User: What surface does this minibinder cover on its target, a phytocyanin domain-containing protein from Heliantheae?

Target: MANKNLCIFILVATIVAQATWVRSEEFIVGDEKGWDLGIDYTCWLSGKEFHFNDALVFKFKPGKHNVAALPDQASLDSCALDKAIFSLRACGRNTIYLAEGENYLTSSIGDDCKKGLKLIVTAKGPRPEGSEN

Starting binder, 92 residues: QEELDLTEEQAPKFHMMLMQATRSLRKRGYEPKRRSEQQVIFEHKENPDDIVIVEPYIDPDTGELLAELEYYRNGRSTSDFYNANNEFLYRR

Modelled complex:
């Protein structure tokens, strides 16, 4: 059906879009472990500096997870998914760009949030020109 | 407006702009109450008739993707438009 073609288009477009983004850093969430239950992202966050417009790439098995953004700490703690600002498709790869300040991220698939699939990323203001180098 | 055909490059940028707008609106006492694929409706905690709708807008003169914040108060509406850098551009 058409769903496979849509996910293929998203992957191809993401690759092309990364080639044109010269003023943001890209981070693969969890590196090779990806976005999944049972992973402690504290170590992955350590030593990284995040800025406005940096990209986070979430990789997961299609259908298993997604990325959803919540408005505050309280909604993330309680998994108030009805308050989500957006929820992305579970296509196997989601990319978000960071807003300045705290970004409250989770998965709205199944019980992921209540099982602890959560990430809080604090982003500083814009990078100086040429920060990708 | 119902839905815009955002490109695959534009959609993630709108999501970032939406997170920025949400932070700003929450500081002013608004909470997100309802959402659709491209729109979030905020209500003021103390004045439920004070509503802001955030949605994508393509400037017809420049083609630039903007966040439109449409304020409904006292039976009237006005819209503020912000770019991807969270800079106010104009009001209508």
């Amino acid at each position: 059906m058409a769903n496979k073609n849509l996910c293929i288009f998203i992957l191809v477009a993401t690759i092309v879009a990364q080639a044109t983004w010269v003023r943001s850093e890209e981070f693969i969430v969890g590196d090779e472990k990806g976005w999944d239950l049972g992973i402690d992202y504290t170590c992955w966050l350590s030593g990284k500096e995040f800025h406005f417009n940096d990209a986070l790439v979430f990789k997961f098995k299609p259908g298993k997870h997604n990325v959803a953004a919540l408005p505050d700490q309280a909604s993330l703690d309680s998994c108030a998914l009805d308050k989500a600002i957006f929820s992305l498709r579970a296509c196997g790869r989601n990319t978000i760009y960071l807003a300045e300040g705290e970004n409250y991220l989770t998965s709205s698939i199944g019980d992921d949030c209540k099982k602890g699939l959560k990430l809080i990323v604090t982003a500083k203001g814009p990078r100086p020109e040429g920060s990708e180098n | 407006q119902e839905e815009l055909d955002l490109t695959e490059e534009q959609a993630p940028k709108f999501h970032m702009m939406l997170m920025q707008a949400t932070r700003s609106l929450r500081k002013r006492g608004y909470e997100p109450k309802r959402r659709s694929e491209q729109q979030v409706i905020f209500e003021h905690k103390e004045n439920p008739d004070d509503i802001v709708i955030v949605e994508p807008y393509i400037d017809p003169d420049t083609g630039e993707l903007l966040a439109e914040l449409e304020y409904y108060r006292n039976g009237r509406s006005t819209s503020d438009f912000y770019n991807a850098n969270n800079e106010f551009l104009y009001r209508r």

Advisor: It covers a largely hydrophobic patch of strands and loops, including target F52, A69, P71, I85, F86, Y97 and A99, with polar N53 and D72 alongside. The binder's first helix lies across it, while its first strand meets the target around P71 and A84. All structures and outcomes here are computed, and none has been confirmed by experiment.

User: What does E8S/E9L/R35E do to the binder?

Advisor: Helix residues E8 and E9 have no lasting contacts, while R35, on the first strand, hydrogen-bonds to target S87 and the A84 backbone. Computed binding goes down sharply, and no reliable pose emerges. Losing the arginine's bonds is a plausible cause, though the variant does not isolate it.

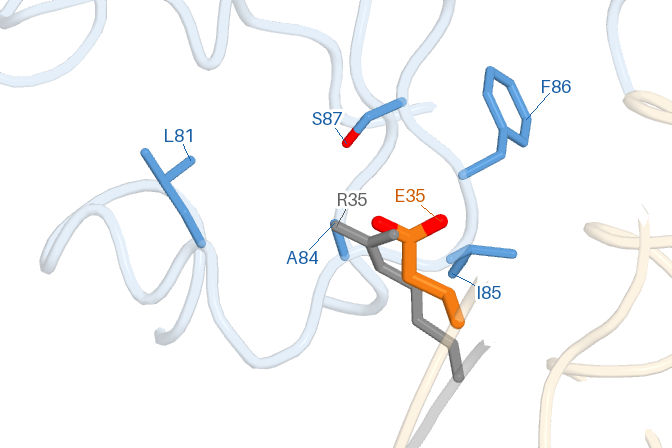
R35E near target A84 and S87, with the old side chain gray, the new one orange and target residues blue. These views use one predicted model apiece and draw its polar contacts as dashes; a bond that most other predictions lack is treated as absent in the text.

User: And E9Y alone?

Advisor: Replacing that unengaged glutamate is predicted to be tolerated, without benefit. The tyrosine finds no steady partner either, and binder H15 loses touch with target L88.

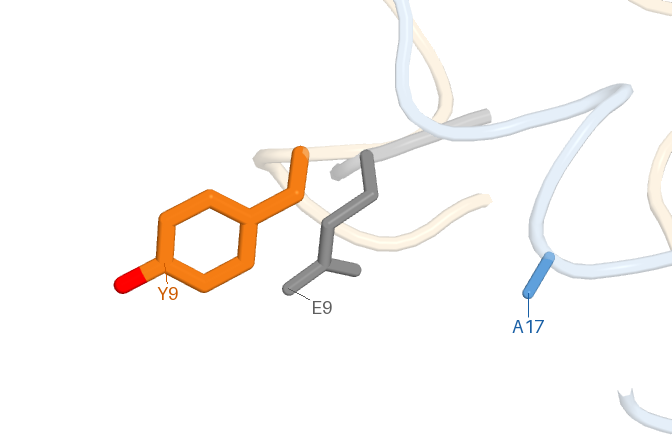
E9Y, shown with target A17.

User: What about P32V?

Advisor: P32, in the first strand, rests against target P71. The substitution is predicted to boost binding and gives the new running best. Valine keeps that contact, touches target K83 and hydrogen-bonds to it through the backbone, probably using the amide hydrogen that proline lacks.

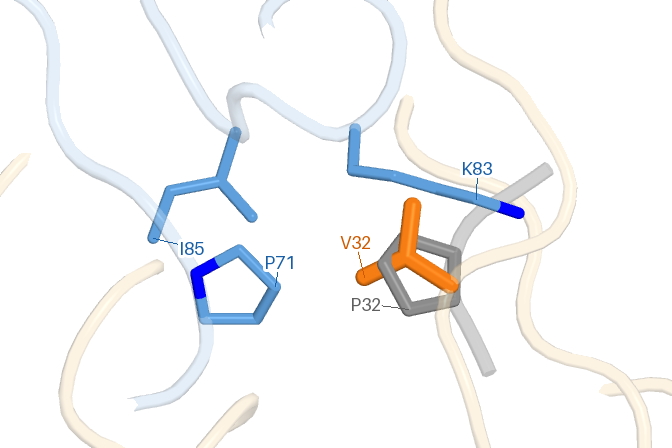
P32V beside target P71, K83 and I85.

User: How does R23K fare?

Advisor: In the running best, helix residue R23 touches target G101 and forms a salt bridge with E102. Computed binding goes up, and the substitution is kept. Lysine lies along target A99, E100 and G101 and bonds to the E102 backbone, suggesting that its slimmer tip suits this loop.

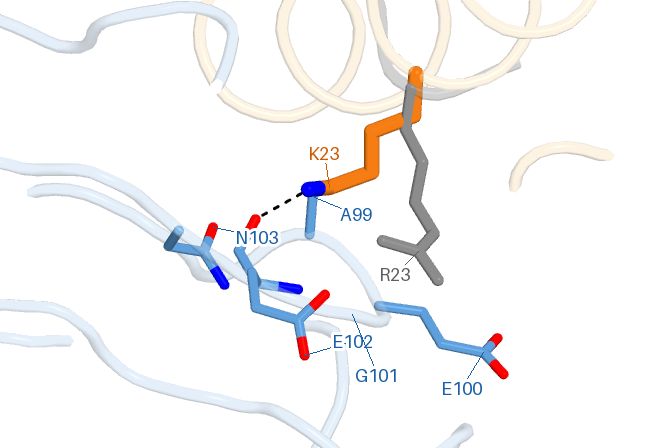
R23K along target A99 through N103.

User: What happens with M16F/Q20L/K23R?

Advisor: On the helix, M16 sits among target F52, N53, Y97 and L98, Q20 touches A99 and bonds to the E100 backbone, and K23 follows that same loop. The variant scores far below the running best. F16 keeps methionine's partners and R23 bonds to the loop, but L20 loses its hydrogen bond and T22 leaves target P71. These losses, a bulkier position 16 or the return to arginine could each contribute.

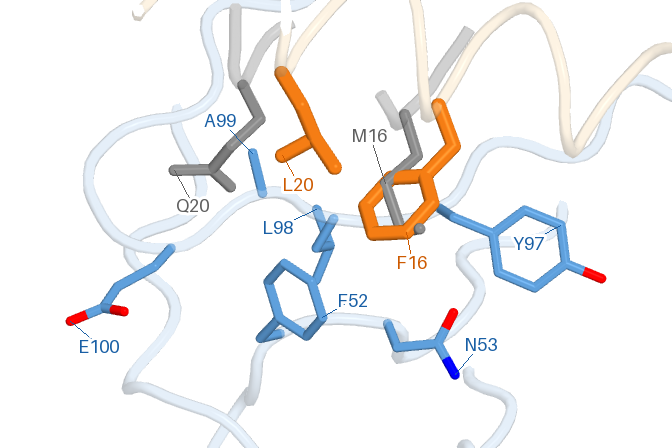
M16F/Q20L near target F52, Y97 and E100.

User: And S79N?

Advisor: S79, on the fifth strand, has no stable target contact. Computed binding is essentially unchanged, presumably because asparagine has none either.

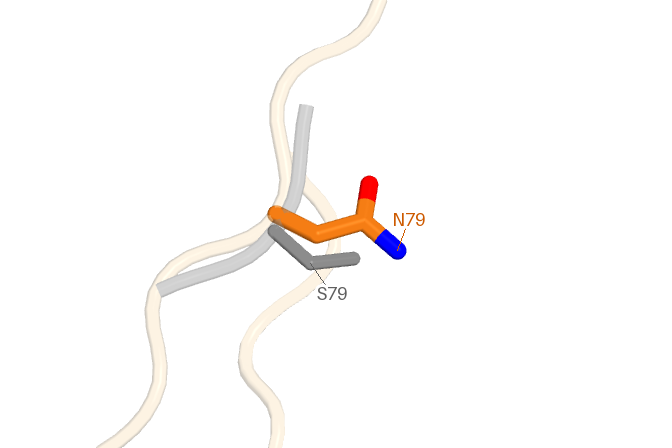
S79N, with no target residue close enough to draw.

User: What does H15Q/E31S/I58L do?

Advisor: Helix residue H15 leans on target F86, first-strand E31 grazes target K83, and third-strand I58 is unengaged. The combination is predicted to diminish binding. Q15 still meets F86, while S31 and L58 have no steady partners. A ring may suit F86 better than an amide, but the other substitutions could matter too.

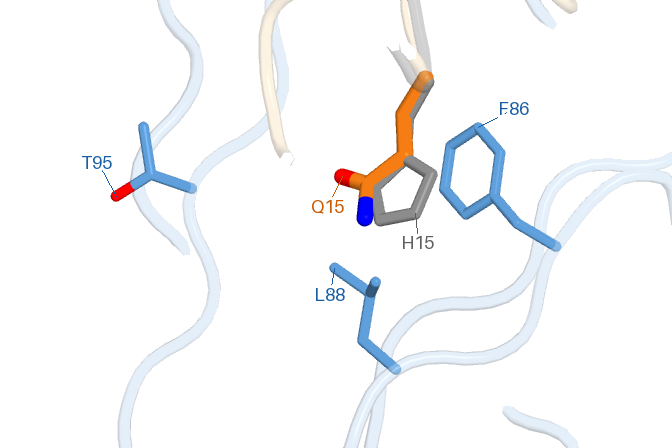
H15Q beside target F86, L88 and T95.

User: How about P12A/K33A/R35S?

Advisor: P12 touches target Y97, first-strand K33 is unengaged, and R35 contacts target A84, I85 and S87. This variant is predicted to be advantageous and becomes the running best. A12 stays on Y97, S35 keeps the A84 backbone bond, and binder E9 now touches and hydrogen-bonds to Y97. Removing proline may regularize the helix, although the credit cannot be divided.

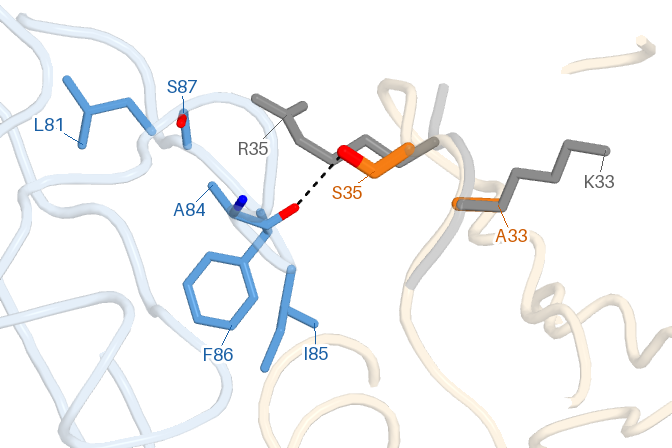
K33A/R35S near target A84, I85 and S87.

User: What does M19I change?

Advisor: M19 reaches from the helix to target A69 and F86. The variant scores level with the running best and is not kept. Isoleucine adds target A99 while binder K23 leaves target E100, possibly an even trade.

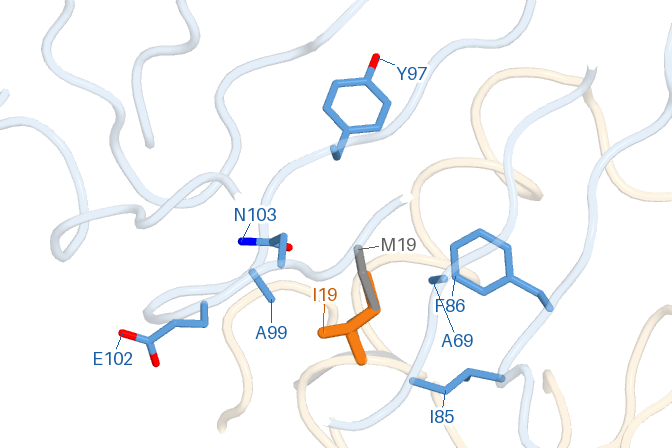
M19I among target A69, F86 and A99.

User: And N85F?

Advisor: Binder N85, in a loop, bonds to the backbone of target T20. Computed binding holds steady. Phenylalanine settles against target V22 and F52, so hydrophobic contact may offset the lost bond.

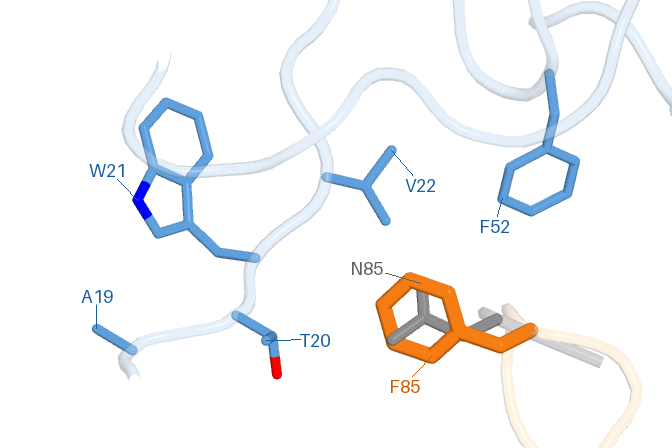
N85F near target T20, V22 and F52.

User: What comes of K13I/M19F/A84Y?

Advisor: Helix residue K13 bonds to target N53 and lies against Y97, M19 meets target A69 and F86, and binder loop residue A84 skims target F52. The set is predicted to be severely damaging. F19 reaches further, to target N103 and L105 among others, and Y84 rests on F52, but positions 13 and 20 lose their hydrogen bonds. The added bulk may unseat the helix, and isoleucine cannot replace lysine's polar tip.

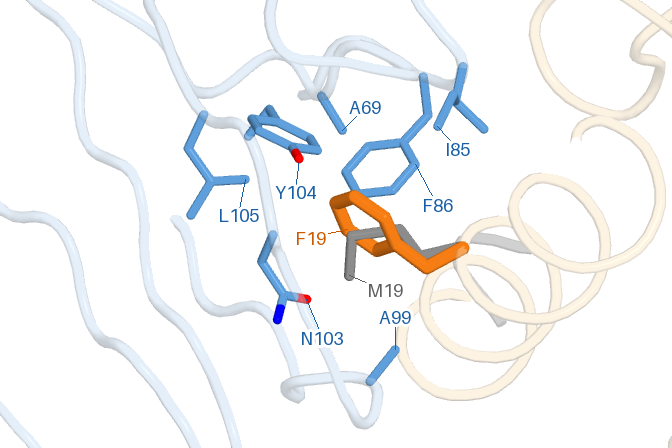
M19F among target A69, F86, N103 and L105.

User: What about H15R/Q20R/A84T?

Advisor: H15 now touches target F86 and L88, Q20 holds target A99 and the E100 backbone, and binder A84 skims F52. Computed binding goes down steeply. R15 and T84 keep similar contacts, but R20 loses the backbone bond and scarcely reaches A99. That makes position 20 the likeliest, though unproven, cause.

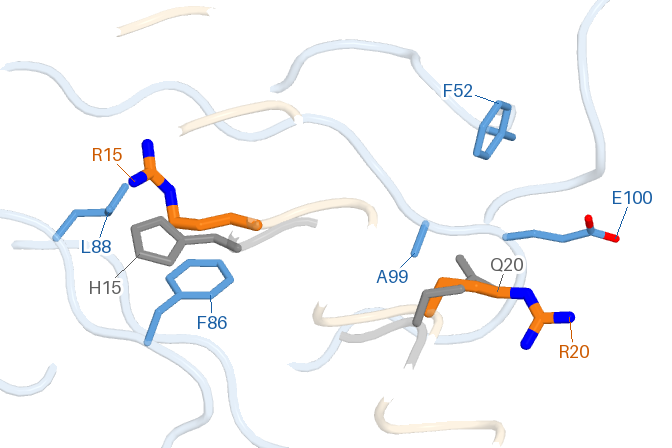
H15R/Q20R near target F86, L88, A99 and E100.

User: And K13R by itself?

Advisor: K13 engages target N53 and Y97. The swap is predicted to be neutral and is not kept. Arginine makes the same contacts, as might be expected of another long hydrogen-bond donor.

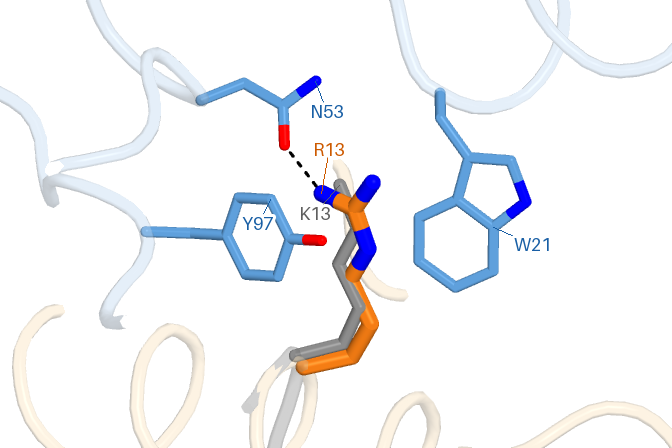
K13R beside target N53 and Y97.

User: How does E9L/K13Y/L18S fare?

Advisor: E9 and K13 bond to target Y97 and N53 respectively, and helix residue L18 rests on target I85. The variant scores far below the running best. The binder docks differently, with L9 on target P71 and I85, Y13 around target A69, F86 and N103, and S18 unengaged. Trading polar anchors for hydrophobic side chains may favor this displaced pose.

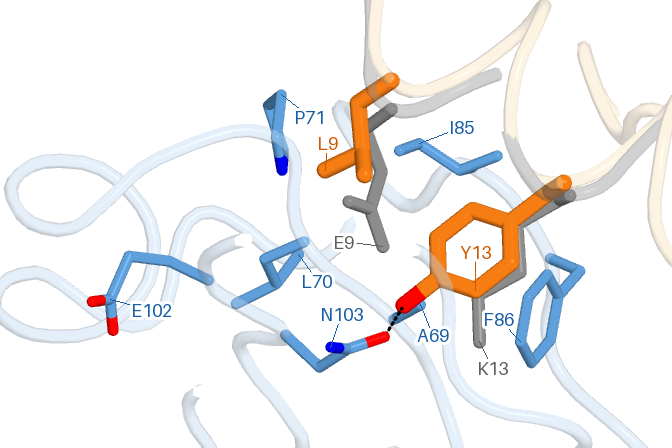
E9L/K13Y near target P71, I85 and N103, with the old binder laid onto the new pose.

User: What does R91Q do?

Advisor: R91, on the sixth strand, has no persistent target partner. Computed binding stays about the same, consistent with glutamine also remaining outside the interface.

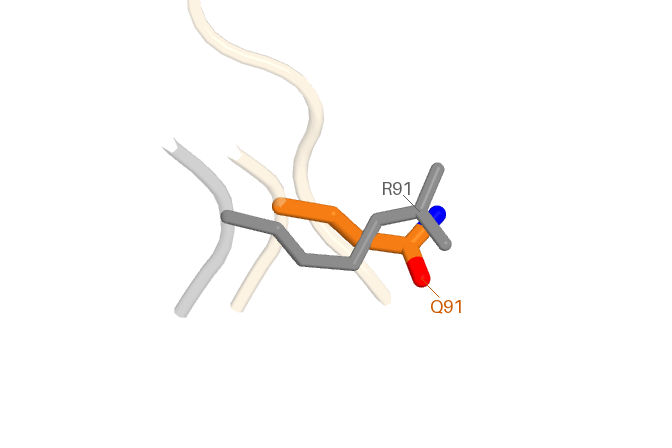
R91Q, with no target residue near enough to show.

User: And K13R/Y71F/N85G?

Advisor: K13 engages target N53 and Y97, fourth-strand Y71 is unengaged, and N85 bonds to target T20. The combination is predicted to be tolerated, with no gain. R13 preserves its contacts, F71 makes none steadily, and G85 only brushes target F52. The T20 bond again looks dispensable.

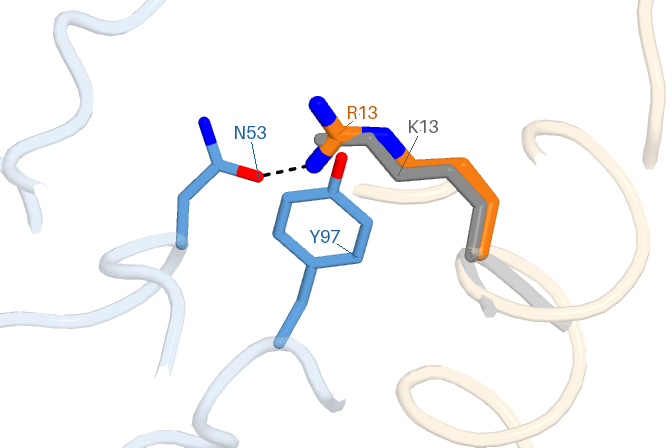
K13R with target N53 and Y97.

User: What happens with M16I/M19P/V32W?

Advisor: Both methionines sit on the hydrophobic patch, and V32 touches and bonds to target K83. These substitutions are predicted to diminish binding greatly. No trustworthy pose remains to explain why. Proline in mid-helix is a natural suspect, though branching at 16 or bulk at 32 could also hurt.

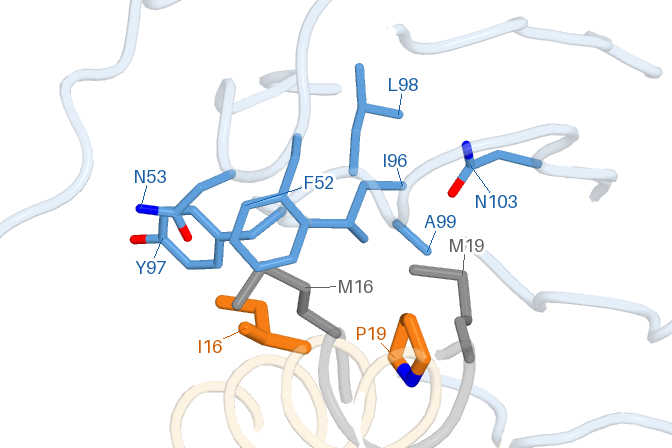
M16I/M19P near target F52, Y97 and A99.

User: How about E9W/L18V/A84V?

Advisor: E9 bonds to target Y97, L18 touches target I85, and binder A84 skims target F52. The variant scores about even with the running best. V18 and V84 keep those contacts, while W9 merely grazes Y97, suggesting that the glutamate's bond is not essential.

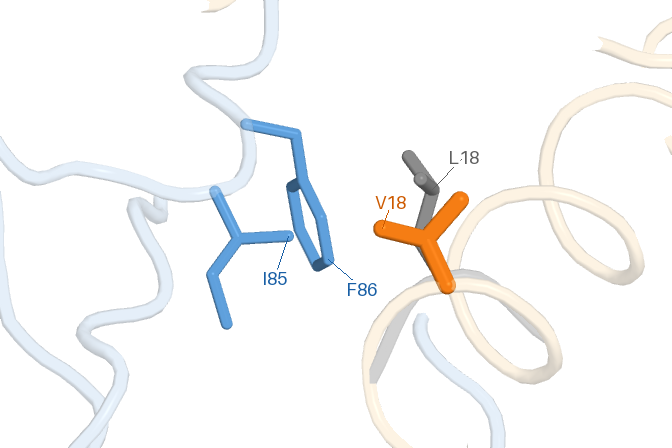
L18V beside target I85 and F86.

User: What does K13R/L18A/M19I do?

Advisor: K13 meets target N53 and Y97, L18 meets target I85, and M19 meets target A69 and F86. Computed binding goes up, making this the running best. R13 keeps its partners, A18 nearly leaves I85, and I19 and M16 both gain target A99. Binder E37 forms a salt bridge with target R89, while Q20 loses its backbone bond. K13R and M19I were each neutral alone, so a smaller residue 18 may let the helix resettle, but no variant isolates L18A.

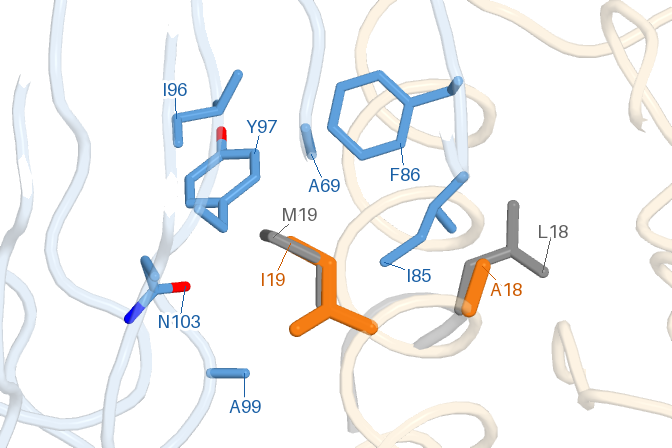
L18A/M19I near target A69, I85, F86 and A99.

User: Which design is best overall?

Advisor: That one, which scores far above the start and carries P12A/K13R/L18A/M19I/R23K/P32V/K33A/R35S.

Its sequence: QEELDLTEEQAARFHMMAIQATKSLRKRGYEVARSSEQQVIFEHKENPDDIVIVEPYIDPDTGELLAELEYYRNGRSTSDFYNANNEFLYRR

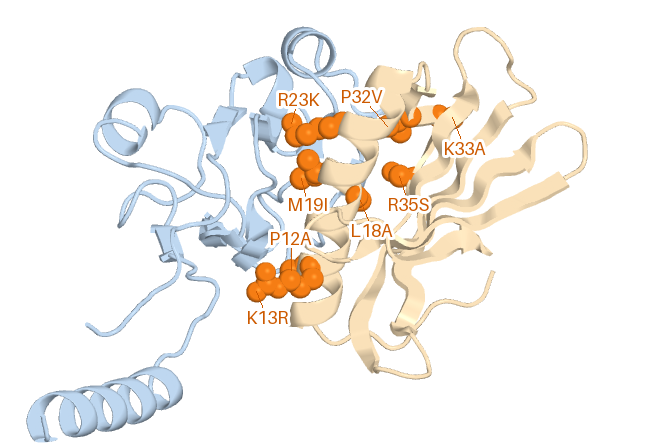
The final complex, with the target pale blue, the binder pale orange and changed side chains as orange spheres.

User: So what does this target want from a binder?

Advisor: The predictions favor a helix with moderately sized hydrophobic residues at its center: M16 against target F52, Y97 and L98, and I19 against target A69, F86 and A99. Around them, they favor histidine at 15 on target F86 and L88, lysine or arginine at 13 for target N53, glutamine at 20 beside target A99, and lysine at 23 for the target's E102 backbone. Alanine suffices at 12 and 18.

On the first strand, they favor valine over proline at 32, beside target K83, and a hydrogen-bond donor at 35 for the target's A84 backbone. Binder T22 and V40 cover target I85, and binder R26 and E37 pair with target D72 and R89, though no variant tests these positions.

The predictions argue against proline within the helix, aromatic bulk at 16 or 19, hydrophobic residues at 13, replacing Q20, and an acid at 35. Each of those warnings rests on variants with several substitutions at once.